Client: The target is a plasmid stabilization protein from unclassified Acidobacteriota. The site is a mostly helical surface, bordered by a strand and a loop.

Target sequence: MTFRVELAKGAEADLEELYLWVVERAPRQGAAWFNGLEQAILSLDRHPERCPLAPESVDPERPVRVLHYGRARHVYRILFSIDNAEPVVYVLHVRRGAREALGSPTFRAGRSSET

Starting nanobody sequence: QLQLQESGPGLVKPSETLSLTCTVSGGSSSRDLLLLSWIRQPPGKGLEWIGHINLYGYANYNPSLENRVTISVDTSKNQFSLKLSSVTAADTAVYYCARALFGFPAFLRFDYRGQGTLVTVSS

How does the nanobody sit on it?

Consultant: All structures and outcomes here are computed predictions, not laboratory measurements. With each chain numbered sequentially, the binder's CDR3 sets Phe102, Phe104 and Phe107 against a largely hydrophobic patch, CDR1 lies over target Tyr19 and Leu20, and CDR2 meets the loop at target Pro27. Each trial mutates the best design so far, the incumbent.

Client: Does Arg31Phe/Gly103Phe/Pro105Tyr reduce the binder's hold on the target?

Consultant: Yes, the predicted hold is greatly reduced. Binder Arg31 rested against target Leu20, while Gly103 and Pro105 in CDR3 only grazed the surface. The variant has no reliable pose, so crowding by three new rings is only a guess.

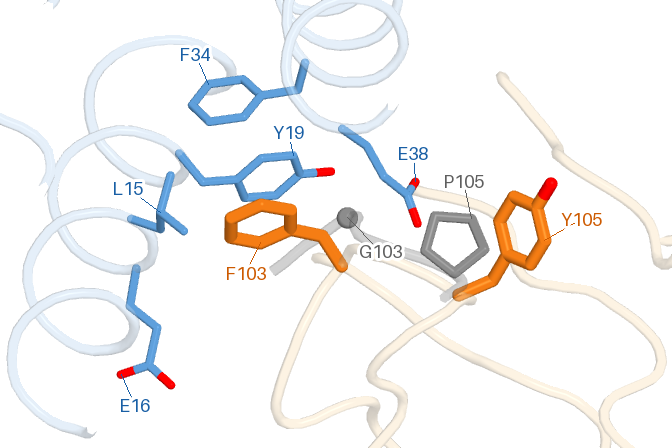
Gly103Phe/Pro105Tyr, with old side chains in gray, new ones in orange, and target Leu15, Tyr19, Phe34 and Glu38 in blue. Throughout, dashed lines are the polar contacts of just the one model drawn; the text goes by what most predictions agree on, which may be fewer bonds.

Client: Identify the impact of Tyr58Met/Phe107Asn/Arg109His on binding strength.

Consultant: Predicted strength decreases sharply, and the variant cannot be placed with confidence. Binder Phe107 covered target Val5, Leu7, Ile41 and Leu42, and Arg109 formed a salt bridge with target Glu12. Polar asparagine probably suits that greasy patch poorly, though no mutation is isolated.

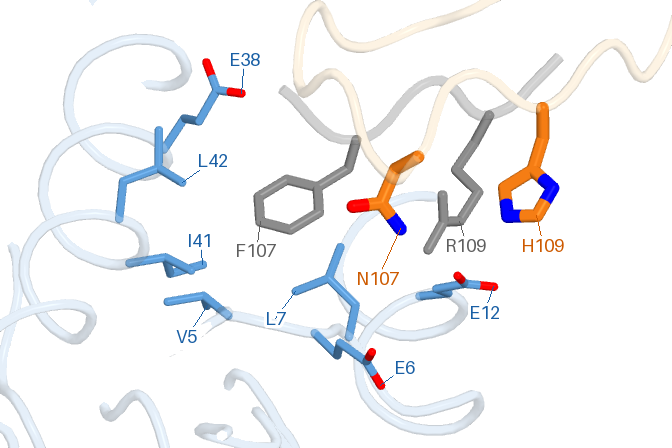
Phe107Asn/Arg109His, laid onto the earlier pose, near target Val5, Leu7, Glu12 and Ile41.

Client: Is Gly103Phe/Phe104Leu/Phe107Leu an upgrade or a downgrade?

Consultant: A large predicted downgrade, with no dependable pose. Binder Phe104 nestled among target Leu15, Phe34, Leu37, Glu38 and Ile41. The leucines may fill less space than the rings did, or the new ring at 103 may interfere.

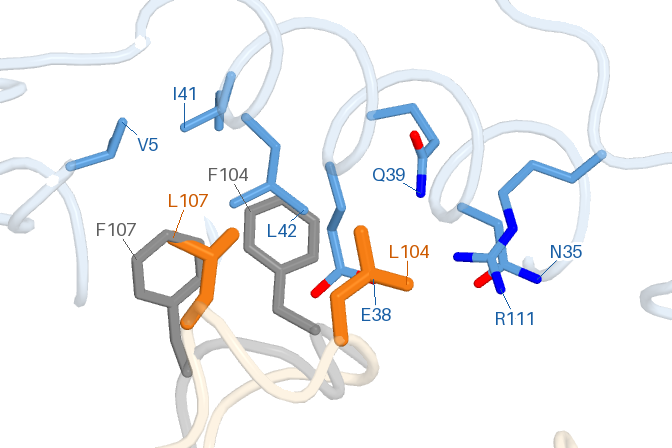
Phe104Leu/Phe107Leu near target Val5, Glu38, Ile41 and Leu42.

Client: Which direction does affinity move with Leu101Arg/Phe104Val?

Consultant: Steeply downward, in the prediction. Binder Leu101 only brushed target Glu16. Arginine might pair with that acid, but valine probably underfills the space binder Phe104 occupied. The pose is too uncertain to confirm either idea.

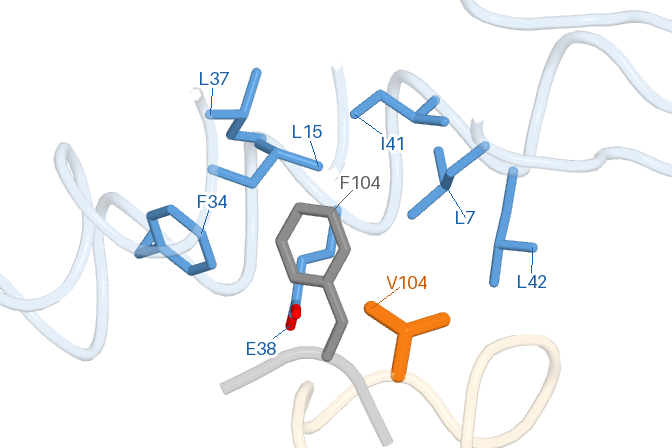
Phe104Val near target Leu15, Phe34, Leu37 and Ile41.

Client: What would you expect Leu35Tyr/Tyr58Arg/Leu101Tyr to do to binding?

Consultant: Probably weaken it greatly. Binder Leu35 touched target Tyr19, and binder Tyr58 lay against target Arg28 and Ala31. Two neighbouring arginines could repel, but without a trustworthy pose the cause stays open.

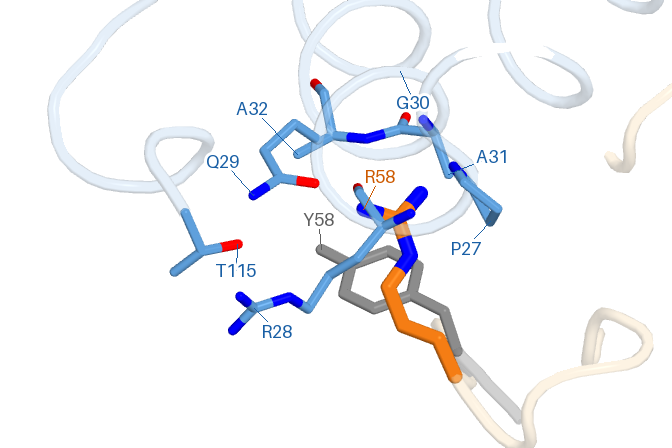
Tyr58Arg, laid onto the earlier pose, near target Pro27, Arg28 and Ala31.

Client: Does Asn54Phe/Phe102Tyr reduce the hold?

Consultant: Yes, the modelled hold is reduced. In CDR2, position 54 trades a hydrogen bond to the backbone of target Pro27 for packing against Tyr19 and Ala31. Binder Tyr102 gains a hydrogen bond to target Glu12 but loses contact with Glu16. The gains apparently do not repay the losses.

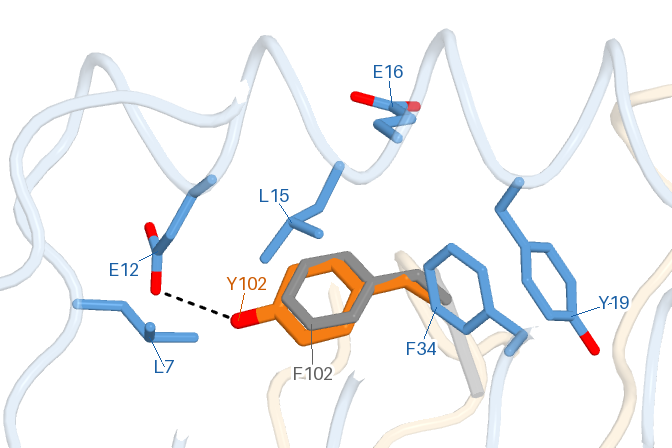
Phe102Tyr near target Glu12, Leu15, Glu16 and Tyr19.

Client: What is the impact of Ser30Lys/Leu34Met/Tyr58Ile?

Consultant: Predicted binding strength increases, and this becomes the incumbent. In CDR1, Lys30 just reaches target Glu24, and Met34 keeps leucine's contacts with target Tyr19, Leu20 and Val23. Binder Ile58 retains target Arg28 and exchanges Ala31 for Pro27. The benefit may be indirect, since binder Arg31 gains a salt bridge with target Glu16, and binder Asn54 a hydrogen bond to target Tyr19.

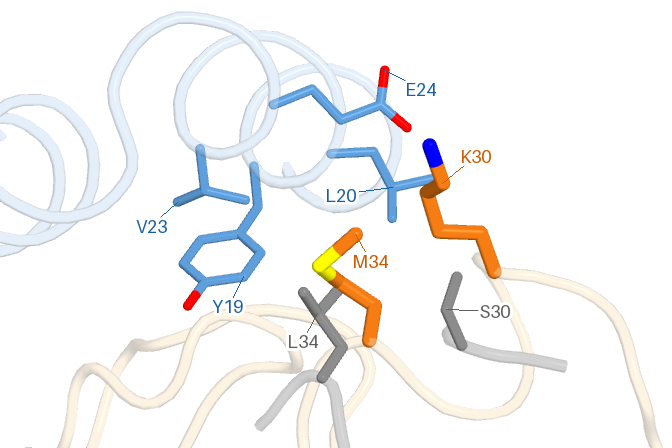
Ser30Lys/Leu34Met near target Tyr19, Leu20, Val23 and Glu24.

Client: Is Met34Phe/Phe107Val/Arg109Tyr an upgrade or a downgrade?

Consultant: A severe computed downgrade, leaving no credible pose. Valine probably cannot span the target strand and helix as binder Phe107 did, and tyrosine lacks the charge that paired binder Arg109 with target Glu12.

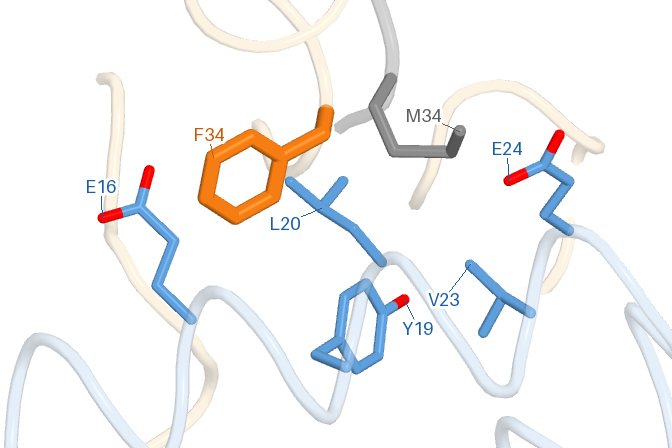
Met34Phe near target Tyr19, Leu20 and Val23.

Client: Which way does affinity move with Tyr56Asn/Asn60Leu/Gly103Val?

Consultant: Far downward, as modelled. Binder Tyr56 covered target Val23, Glu24 and Pro27, whereas the shorter asparagine makes no lasting contact. Binder Leu60 reaches target Ala31, and Val103 meets target Leu15, Glu16, Tyr19 and Phe34, but binder Met34 loses target Tyr19 and Leu20. New packing seems to come at the expense of old.

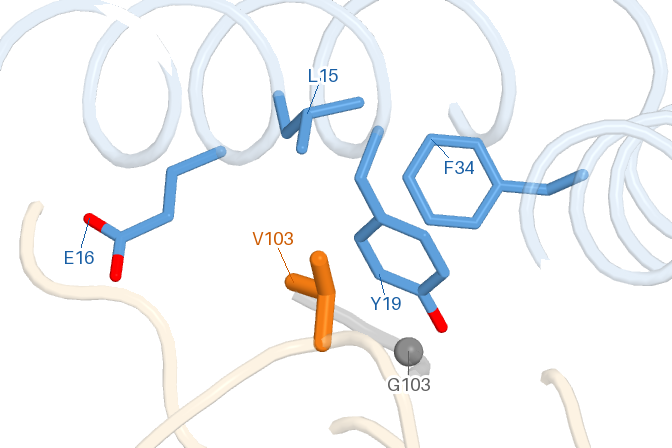
Gly103Val near target Leu15, Glu16, Tyr19 and Phe34.

Client: What would you expect from Met34Val/Leu35Trp/Pro105Tyr?

Consultant: Much weaker binding is expected. Binder Val34 loses target Val23, and Tyr105 finds no steady partner. Binder Trp35 adds target Glu16 and Phe34, the very contacts binder Phe102 loses, which suggests the bulky indole competes with CDR3.

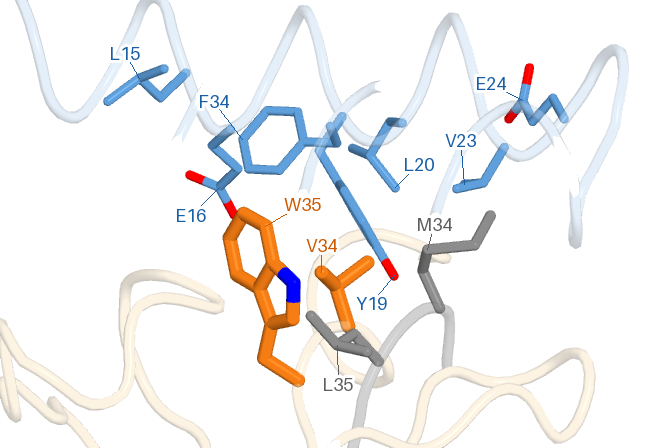
Met34Val/Leu35Trp near target Glu16, Tyr19, Leu20 and Phe34.

Client: Does Asn54Val/Phe104Glu loosen the hold?

Consultant: Yes, the predicted hold is far looser, with no settled pose. Valine cannot keep binder Asn54's hydrogen bond to target Tyr19, and glutamate at 104 would put a charge among hydrophobic residues beside target Glu38, which is probably costly.

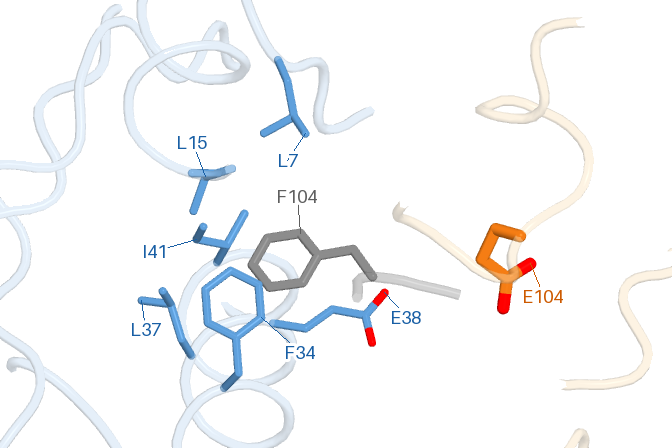
Phe104Glu, laid onto the earlier pose, near target Leu15, Phe34 and Glu38.

Client: Identify the impact of Met34Leu/Leu35Tyr/Phe104Val.

Consultant: Computed binding strength decreases greatly, and the placement is unreliable. Both CDR1 positions touched target Tyr19, and leucine at 34 merely restores the starting residue. Leu35Tyr and Phe104Val each appeared in an earlier heavy loss, making them the likelier causes.

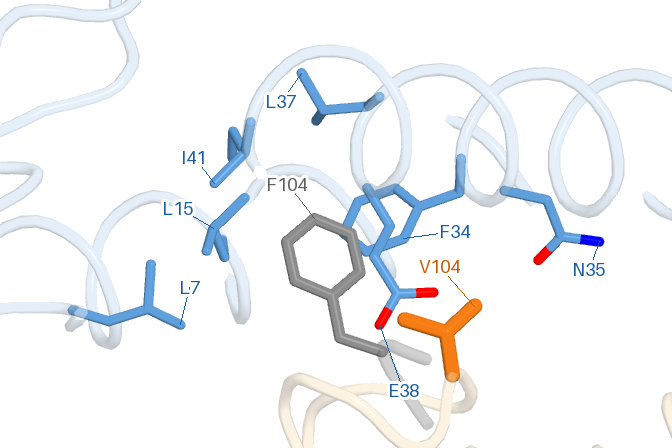
Phe104Val, laid onto the earlier pose, near target Leu15, Phe34 and Ile41.

Client: Is Ile58Tyr/Gly103Phe/Ala106Met an upgrade or a downgrade?

Consultant: A large modelled downgrade. Binder Tyr58 keeps target Arg28 but not Pro27, while Met106 preserves the backbone hydrogen bond to target Glu38. Binder Phe103 presses on target Glu16 and Tyr19, which binder Phe102 and Leu35 respectively lose, so the ring may displace its neighbours.

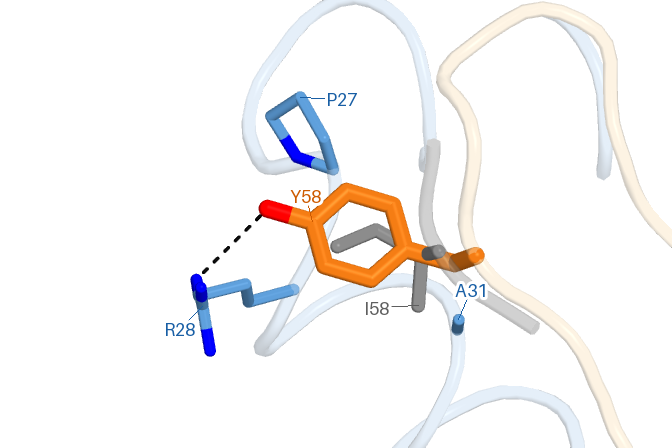
Ile58Tyr near target Pro27, Arg28 and Ala31.

Client: Which direction does affinity take with Gly103Pro/Arg109His?

Consultant: Upward, by prediction, and both mutations join the incumbent. Binder Pro103 rests against target Tyr19 and Phe34, which glycine only skimmed, and His109 replaces the salt bridge to target Glu12 with a hydrogen bond. Binder Phe104 gains target Leu7 and Pro105 gains target Glu38, though Met34 loses target Val23. Proline may stiffen CDR3 in a fitting shape, but its contribution cannot be separated from histidine's.

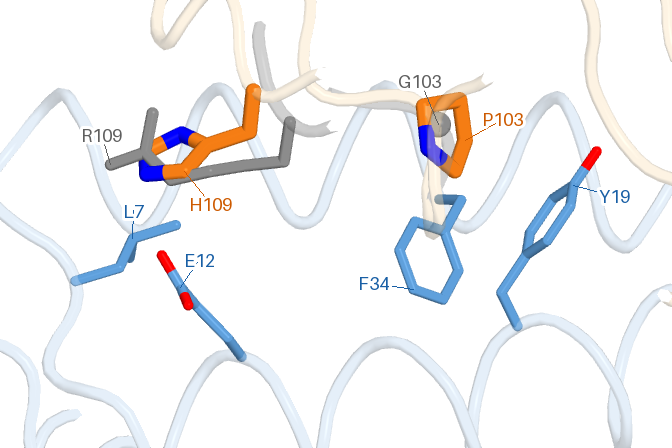
Gly103Pro/Arg109His near target Leu7, Glu12, Tyr19 and Phe34.

Client: What do you expect Met34Leu/Ile58Tyr/Pro103Phe to do?

Consultant: I expect it to weaken binding greatly. Binder Leu34 keeps methionine's contacts, and Tyr58 swaps target Pro27 for Ala31. Binder Phe103 swaps target Tyr19 for Leu15, while binder Phe102 loses target Glu16 and Phe34. Again, a ring at 103 appears to disturb the loop.

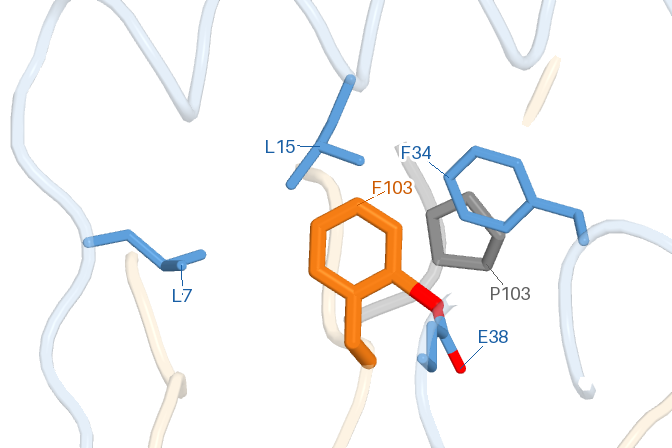
Pro103Phe, with the old binder laid onto the new pose, near target Leu15, Phe34 and Glu38.

Client: Does Met34Asp/Pro103Asn reduce the hold?

Consultant: Yes, the computed hold is drastically reduced, and no convincing pose emerges. Binder Met34 and Pro103 both lay against target Tyr19, so polar replacements probably suit that hydrophobic surface poorly.

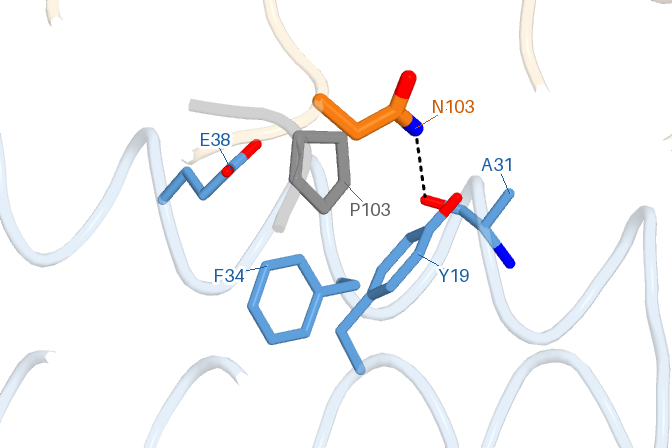
Pro103Asn near target Tyr19, Ala31, Phe34 and Glu38.

Client: What impact does Leu33Phe/Ile58Tyr/Ala106Arg have?

Consultant: Predicted binding strength increases, and all three mutations are carried forward. Binder Arg106 keeps alanine's backbone hydrogen bond to target Glu38 and contact with Leu42. It adds a salt bridge with Glu38, a hydrogen bond to Asn35, and packing along Glu38 and Gln39. That plausibly explains the gain, since binder position 33 still has no stable contact and 58 keeps the same partners. However, nothing isolates it, and CDR2 also adjusts: Asn54 bonds to the backbone of target Pro27 instead of Tyr19, and Leu55 meets target Val23.

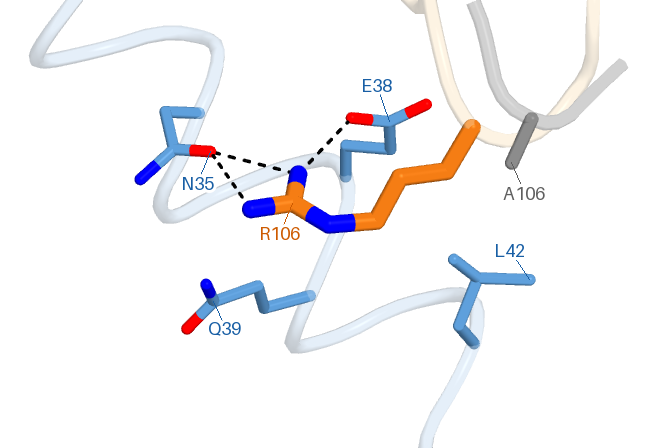
Ala106Arg near target Asn35, Glu38, Gln39 and Leu42.

Client: Is Phe102Trp/Phe104Met an upgrade or a downgrade?

Consultant: A large predicted downgrade. Both new side chains lose target Leu7, and Trp102 also loses target Tyr19. Binder Arg106 gives up its salt bridge and its bond to target Asn35, suggesting that the phenylalanines' fit helps position the rest of CDR3.

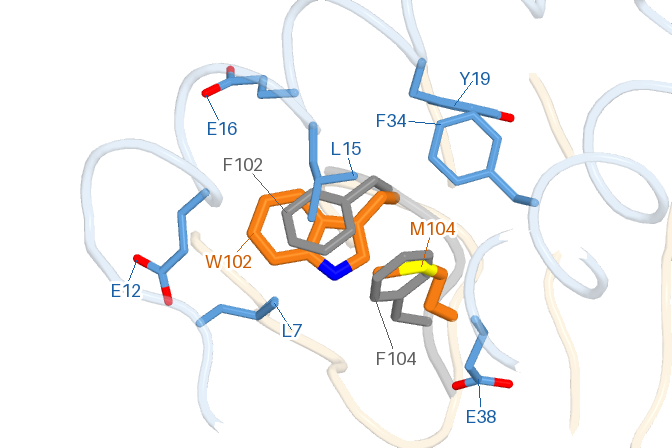
Phe102Trp/Phe104Met near target Leu7, Leu15, Tyr19 and Phe34.

Client: Which design comes out best overall?

Consultant: The incumbent carrying Ser30Lys/Leu33Phe/Leu34Met/Gly103Pro/Ala106Arg/Arg109His, with position 58 back at tyrosine. It is predicted to bind far better than the start, with a confidently modelled interface.

Final sequence: QLQLQESGPGLVKPSETLSLTCTVSGGSSKRDFMLLSWIRQPPGKGLEWIGHINLYGYANYNPSLENRVTISVDTSKNQFSLKLSSVTAADTAVYYCARALFPFPRFLHFDYRGQGTLVTVSS

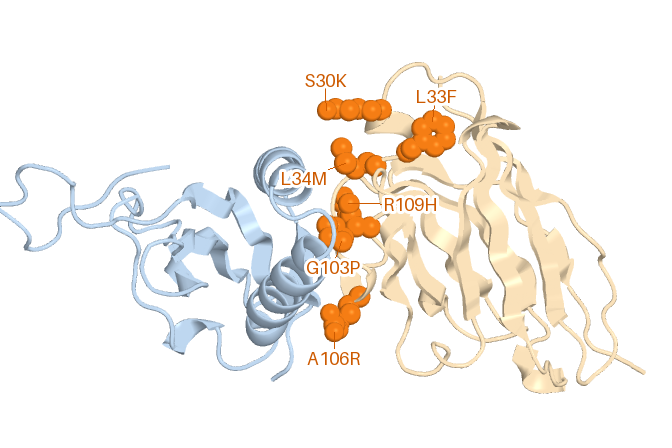
The whole final complex, with the target pale blue, the binder pale orange, and side chains that differ from the start as orange spheres.

Client: What does this target want from a binder?

Consultant: The predictions favor a CDR3 with phenylalanines at 102, 104 and 107, covering the hydrophobic patch around target Leu7, Leu15, Phe34 and Ile41. Beside them, they favor compact proline at 103, arginine at 106 facing target Glu38 and Asn35, and a hydrogen-bonding partner for target Glu12 at 109. Binder Met34 and Leu35 give nonpolar cover to target Tyr19, while binder Asn54, Tyr56 and Tyr58 engage the target loop, where isoleucine at 58 also serves.

They disfavor smaller or polar replacements at binder 104 and 107, larger rings at 102, aromatics at 35, and phenylalanine, valine or asparagine at 103. Because every trial combines mutations, each of these preferences remains an inference.